# Fitting a minibinder to a helical CopG-family surface

How does a small binder cover a long, oily surface while also satisfying the charged and polar groups scattered along it? That is the problem at this helical site on a CopG-family ribbon-helix-helix protein from Sporolituus thermophilus.

Target sequence: MEEKVSFRVTAEQKNRLMRLADLTNKSLSDYARDAALSFSTNCDSDFAKIEKITNDILADIIYIKKFQYVVTRLALFIVNEYTKDSKKTMEYFHEILADANEKFDEKGE

Starting binder, 69 residues with two helices: MSSSERFIAELKKALHQFKIQAYALQTLRRHPEKDGHYKSAEKARRLIGALNRMIRRIERRIAELEAAS

Folding the sequences together gives this model.
């Protein structure tokens, strides 16, 4: 069962479509239908790809922020097991971070 | 700055911080410990492992974004 779709074009547009249809060995109607469906499919697919990429990046950023918080808390917990003093824990944690920063920059950071 | 460039900058900042933290945690593994501290050194080793996995994930994501730009 077939339905009909029609639209108006200028004479120049019609001639261009006819030439393109001829170059591809298609009728004008077949060429126009295939082009319209291909454009719609590609646009929808491109929008879906952009949306997925954006969501994946946002999920990564959120995950990284949560990871930063958890890692820092665990690192402090481990340091506290060594020092057993909350004040010394903060001092030692900052010392090892400062040392790491210096040595990391020395290696061409 | 485009949104892609902004995301890459954020990822590189996080990458640098995680590398520093991983390096710093190696200090906890190097210190000699007597009875009872083997568990703390093992915790440090596991945390370094998690940091290294996150570092690799971020590096991959940066490469993907740079290739797409």
């Amino acid at each position: 069962m077939e339905e009909k779709v029609s639209f108006r074009v200028t004479a120049e547009q019609k001639n261009r479509l006819m030439r393109l249809a001829d170059l591809t060995n298609k009728s004008l109607s077949d060429y126009a239908r295939d082009a319209a469906l291909s454009f719609s499919t590609n646009c929808d697919s491109d929008f879906a790809k952009i949306e997925k990429i954006t969501n994946d990046i946002l999920a990564d950023i959120i995950y990284i922020k949560k990871f930063q918080y958890v890692v820092t808390r665990l690192a402090l917990f481990i340091v506290n097991e060594y020092t057993k003093d909350s004040k010394k824990t903060m001092e030692y944690f900052h010392e090892i971070l400062a040392d790491a920063n210096e040595k990391f920059d020395e290696k061409g950071e | 700055m485009s949104s892609s460039e902004r995301f890459i900058a954020e990822l590189k900042k996080a990458l640098h911080q995680f590398k520093i933290q991983a390096y710093a945690l190696q200090t906890l593994r190097r210190h000699p410990e007597k009875d009872g501290h083997y568990k703390s050194a093992e915790k440090a080793r596991r945390l370094i492992g998690a940091l290294n996995r996150m570092i690799r994930r971020i590096e991959r994501r940066i490469a993907e974004l740079e290739a797409a730009s």

All structures and changes in binding described here are computed, and none has been checked by experiment. Each candidate is built on the working design, the best so far, and compared with it.

## 1. Positions 21 and 24

In the binder's first helix, Gln21 hydrogen-bonds to target Thr72, and Ala24 touches target Ile96 and Leu97. Does a candidate with isoleucine in place of Gln21 and tryptophan in place of Ala24 outperform the working design?

Prediction: No, it underperforms. Trp24 reaches target Val79, Tyr92 and Phe93, among others, while Ile21 trades the hydrogen bond for contact with target Val71. The lost bond or the added bulk could be responsible.

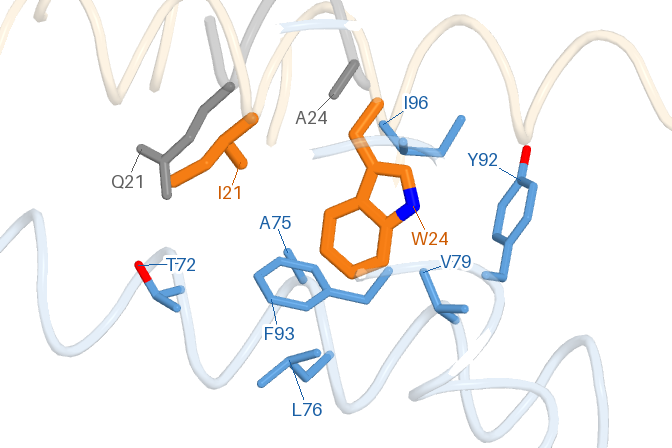
Tryptophan in place of Ala24 and isoleucine in place of Gln21 near target Thr72, Tyr92 and Ile96, with old side chains gray, new ones orange and target residues blue. Only one of the repeated predictions is pictured each time, with dashes for its possible hydrogen bonds; the text goes by what most predictions agree on, which may be fewer bonds.

## 2. Positions 41 and 47

On the binder's second helix, Ala41 grazes target Tyr82, and Leu47 rests against target Val71, Leu74 and Ala75. Does serine in place of Ala41, with isoleucine in place of Leu47, help or hurt?

Prediction: It hurts greatly. Ser41 has no lasting contact, and Ile47 exchanges target Val71 and Ala75 for Ile78. Branching nearer the backbone may suit this patch poorly, though neither edit is isolated.

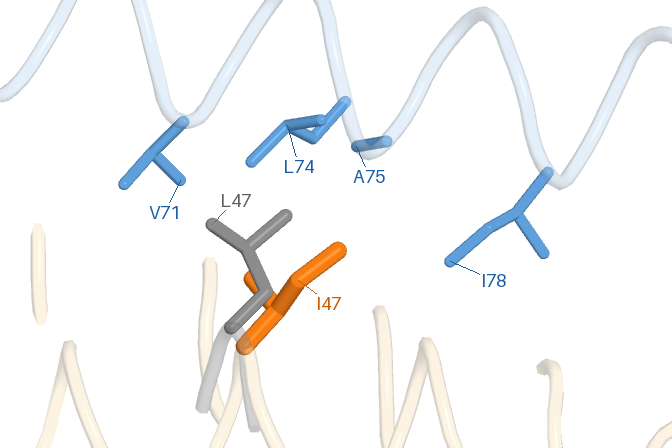
Isoleucine in place of Leu47, with target Val71, Leu74, Ala75 and Ile78.

## 3. Positions 17 and 33

Binder Gln17 brushes target Gln68, while binder Glu33 has no regular partner. Is complex formation favoured or disfavoured by glutamate in place of Gln17 and phenylalanine in place of Glu33?

Prediction: Neither; it is about unchanged. Glu17 hydrogen-bonds to target Gln68 and Phe33 meets target Tyr82, yet these additions bring no evident benefit.

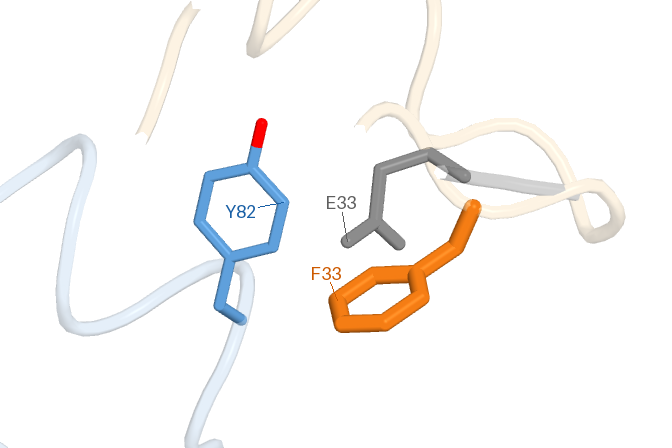
Phenylalanine in place of Glu33, with target Tyr82.

## 4. Positions 11 and 17

Binder Leu11 and Gln17 only skim target Ile64 and Gln68, respectively. Does tyrosine in place of Leu11, with glutamate in place of Gln17, outperform the working design?

Prediction: Yes, it does, and both edits are carried forward. Tyr11 lies across target Ile57, Ile61 and Ile64 and hydrogen-bonds to target Asp60, while Glu17 makes little contact. A ring with a polar tip plausibly suits this mixed patch, although tyrosine is not tested alone.

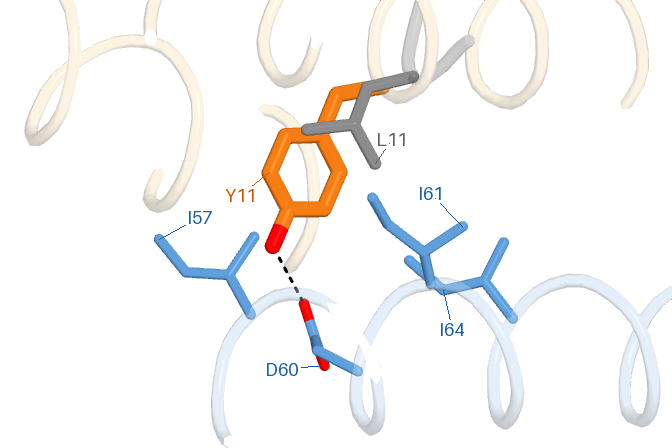
Tyrosine in place of Leu11, with target Ile57, Asp60, Ile61 and Ile64.

## 5. Position 47

Binder Leu47 sits against target Val71, Leu74 and Ala75. Does tyrosine in place of Leu47 help or hurt?

Prediction: It hurts greatly. Like isoleucine, tyrosine touches target Leu74 and Ile78 but leaves Val71 and Ala75. Binder Ala24 also loses contacts. This single edit suggests that leucine's particular shape matters.

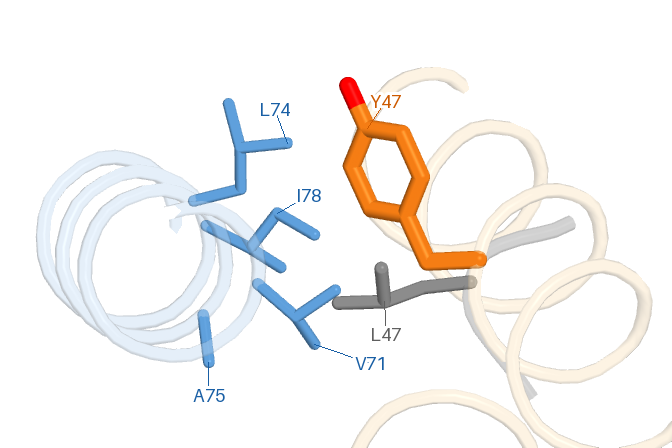
Tyrosine in place of Leu47, with target Val71, Leu74, Ala75 and Ile78.

## 6. Positions 7 and 40

Binder Phe7 covers target Ile57 and Leu58, while binder Ser40 hydrogen-bonds to target Glu81 and touches Tyr82. Is complex formation favoured or disfavoured by leucine in place of Phe7 and aspartate in place of Ser40?

Prediction: Strongly disfavoured. Leu7 keeps only target Ile57, and Asp40 brings a negative charge close to target Glu81. Reduced packing and repulsion may both contribute.

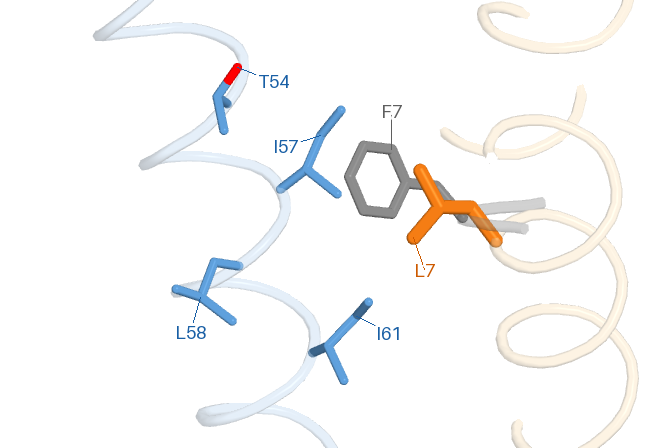
Leucine in place of Phe7, with target Thr54, Ile57, Leu58 and Ile61.

## 7. Positions 47 and 61

Binder Leu47 contacts target Val71, Leu74 and Ala75, and binder Arg61 forms a salt bridge with target Asp60. Does isoleucine in place of Leu47, with tyrosine in place of Arg61, outperform the working design?

Prediction: No, it falls far short. Ile47 retains only target Leu74. Tyr61 touches target Asp60 without pairing charges, and binder Tyr11 loses its hydrogen bond there. The result fits a preference for leucine at 47, though both edits may matter.

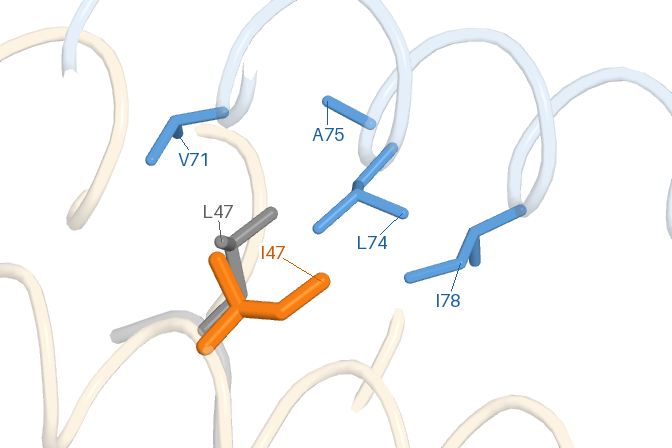
Isoleucine in place of Leu47, with target Val71, Leu74, Ala75 and Ile78.

## 8. Position 20

Binder Ile20 nestles against target Ala100, Asn101 and Phe104. Does valine in place of Ile20 help or hurt?

Prediction: Neither. Valine keeps the same partners, so isoleucine's extra carbon seems dispensable. The working design retains Ile20.

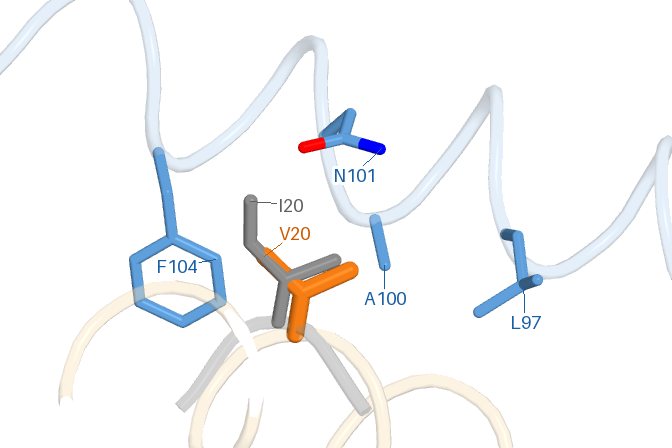
Valine in place of Ile20, with target Ala100, Asn101 and Phe104.

## 9. Positions 34 and 50

Binder Lys34 has no persistent target contact, and binder Ala50 just reaches target Phe67. Is complex formation favoured or disfavoured by valine in place of Lys34 and phenylalanine in place of Ala50?

Prediction: Strongly disfavoured. Phe50 gains no packing despite its size. Binder Val34 and Glu33 now meet target Tyr82, which parts from binder Leu28. That rearrangement or a poorly accommodated ring could explain the drop.

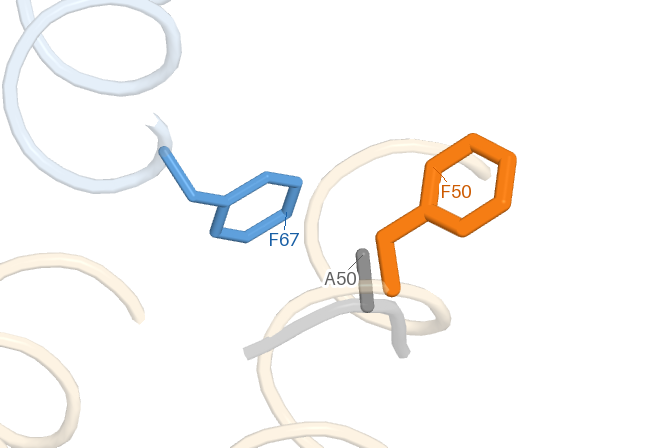
Phenylalanine in place of Ala50, with target Phe67.

## 10. Positions 7 and 43

Binder Phe7 touches target Ile57 and Leu58, while binder Lys43 lies along target Ile78 and pairs with Glu81. Does leucine in place of Phe7, with arginine in place of Lys43, outperform the working design?

Prediction: No, it underperforms. Arg43 preserves the salt bridge and adds target Phe77, but Leu7 again loses target Leu58. Removing the ring is a plausible, unproven cause.

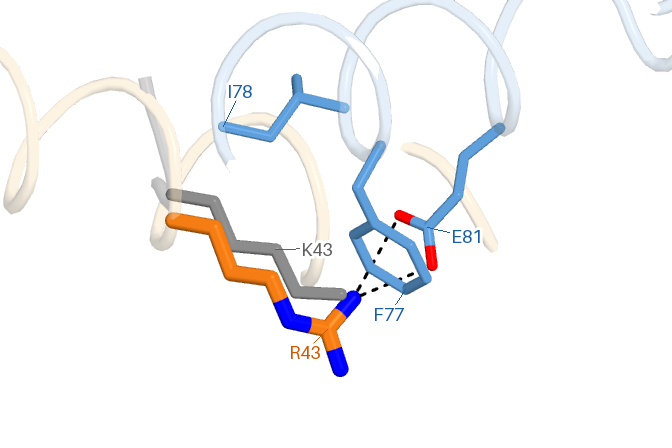
Arginine in place of Lys43, with target Phe77, Ile78 and Glu81.

## 11. Positions 44 and 57

Binder Ala44 grazes target Ile78, and binder Arg57 pairs with target Asp60 while leaning on Tyr63. Does lysine in place of Ala44, with valine in place of Arg57, help or hurt?

Prediction: It hurts greatly. The binder cannot be placed reliably on the target, so there are no contacts to explain the loss.

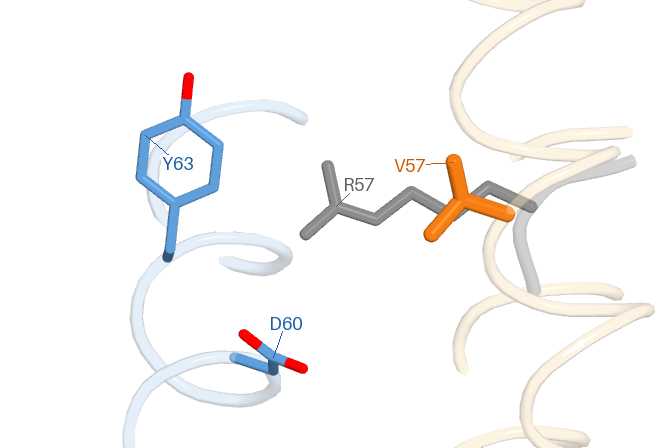
Valine in place of Arg57, with target Asp60 and Tyr63.

## 12. Positions 18 and 61

Binder Phe18 presses against target Ile64, Phe67 and Gln68, and binder Arg61 pairs with target Asp60. Is complex formation favoured or disfavoured by threonine in place of Phe18 and lysine in place of Arg61?

Prediction: Favoured, and both edits join the working design. Lys61 scarcely reaches target Asp60, but binder Thr18, Gln21 and the Ala14 backbone all gain hydrogen bonds to target Gln68. This network may outweigh the lost packing and salt bridge, though the edits' effects cannot be separated.

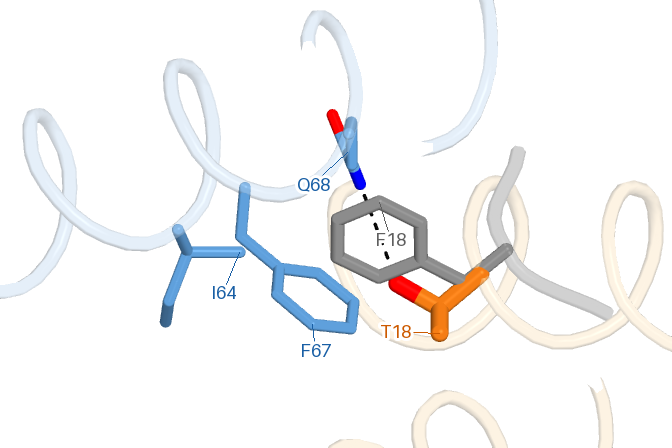
Threonine in place of Phe18, with target Ile64, Phe67 and Gln68.

## 13. Position 11

Binder Tyr11 covers target Ile57, Ile61 and Ile64 and hydrogen-bonds to Asp60. Does phenylalanine in place of Tyr11 outperform the working design?

Prediction: No, it performs on par, and Tyr11 stays. Phenylalanine keeps the packing without the hydrogen bond, suggesting that the ring matters most. A new salt bridge from binder Lys61 to target Asp60 may also compensate.

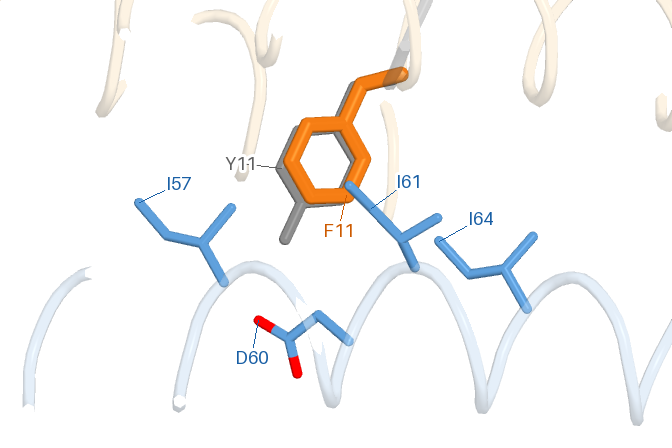
Phenylalanine in place of Tyr11, with target Ile57, Asp60, Ile61 and Ile64.

## 14. Positions 20 and 24

Binder Ile20 contacts target Ala100, Asn101 and Phe104, while binder Ala24 now only brushes target Ile96 and Ala100. Does leucine in place of Ile20, with lysine in place of Ala24, help or hurt?

Prediction: It hurts. Leu20 loses target Asn101, and Lys24 lies against target Ile96, Leu97 and Ala100. A long, charged side chain may be costly on that nonpolar patch, though leucine could share the blame.

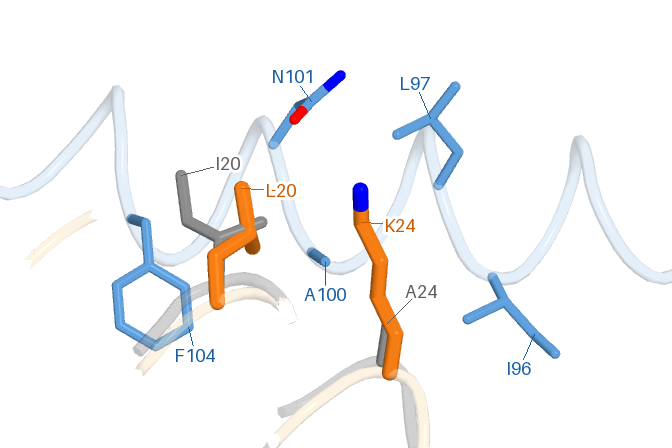
Leucine in place of Ile20 and lysine in place of Ala24, with target Ile96, Leu97, Ala100, Asn101 and Phe104.

## 15. Positions 44 and 61

Binder Ala44 and Lys61 lightly touch target Ile78 and Asp60, respectively. Is complex formation favoured or disfavoured by leucine in place of Ala44 and glutamate in place of Lys61?

Prediction: Disfavoured. Leu44 settles on target Ile78 as binder Leu28 leaves it, and Glu61 faces the equally negative target Asp60. Crowding, repulsion or both may be at work.

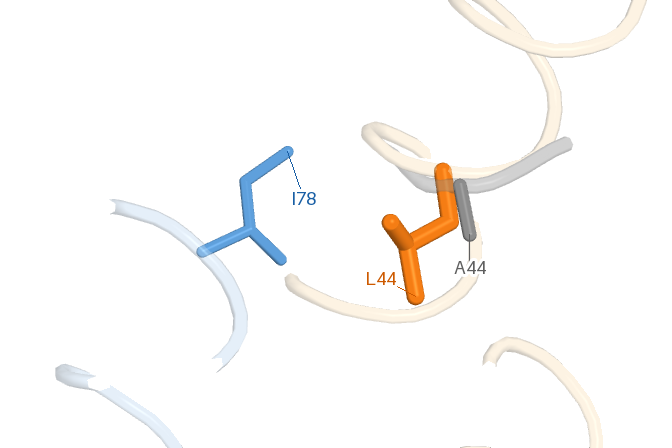
Leucine in place of Ala44, with target Ile78.

## 16. Position 32

Late in the binder's first helix, Pro32 touches target Tyr82. Does threonine in place of Pro32 outperform the working design?

Prediction: Yes, it does, and the edit is kept. Thr32 still touches target Tyr82, binder Ala24 regains target Ile96 and Leu97, and binder Leu28 exchanges target Ala75 for Tyr92. Proline cannot donate a backbone hydrogen bond, so replacing it may let the helix seat better.

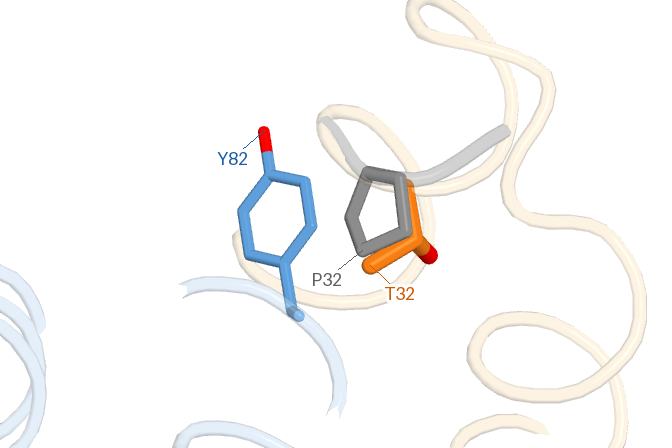
Threonine in place of Pro32, with target Tyr82.

## 17. Positions 7 and 44

Binder Phe7 now rests on target Thr54 and Ile57, and binder Ala44 skims target Ile78. Does arginine in place of Phe7, with valine in place of Ala44, help or hurt?

Prediction: It hurts greatly. Arg7 keeps only target Ile57, Val44 meets target Ile78, and binder Ala24 loses its regained contacts. Either swapping a ring for a charge or enlarging position 44 could disturb the fit.

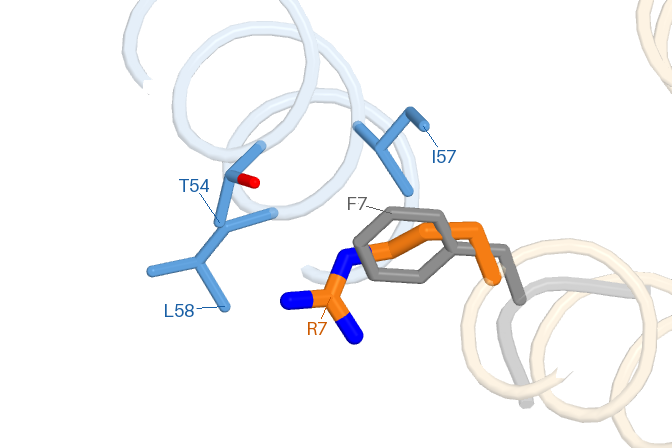
Arginine in place of Phe7, with target Thr54, Ile57 and Leu58.

## What does this target want from a binder?

Candidate 16 is the best overall and is predicted to bind far better than the starting design. Its new residues are Tyr11, Glu17, Thr18, Thr32 and Lys61.

Final sequence: MSSSERFIAEYKKALHETKIQAYALQTLRRHTEKDGHYKSAEKARRLIGALNRMIRRIERKIAELEAAS

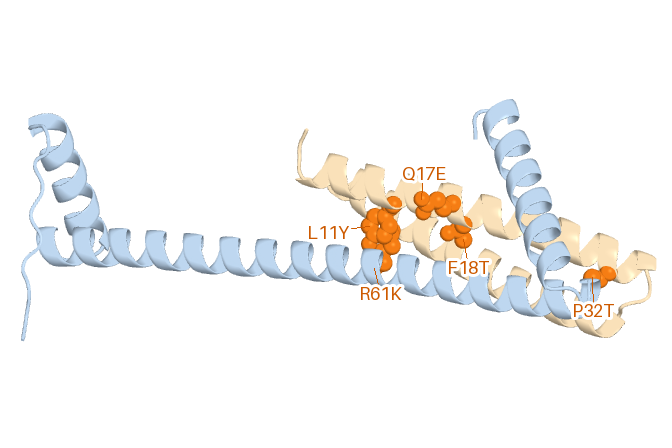
The final complex, with the target pale blue, the binder pale orange and side chains that differ from the start as orange spheres.

On the binder's first helix, the predictions favour aromatic rings at 7 and 11 over the patch around target Ile57, with tyrosine or phenylalanine serving at 11. They also favour polar groups at 18 and 21 facing target Gln68 and Thr72, isoleucine or valine at 20 against target Phe104, and threonine over proline at 32.

On the second helix, the clearest preference is for Leu47 against target Val71, Leu74 and Ala75. The best design also keeps salt bridges from binder Lys43 to target Glu81 and from binder Arg57 to target Asp60.

The predictions argue against isoleucine or tyrosine at binder position 47. More tentatively, since the evidence comes from paired edits, they discourage removing the ring at 7, enlarging the alanines at 24, 44 and 50, and placing acidic residues at 40 or 61, opposite the target's own negative charges.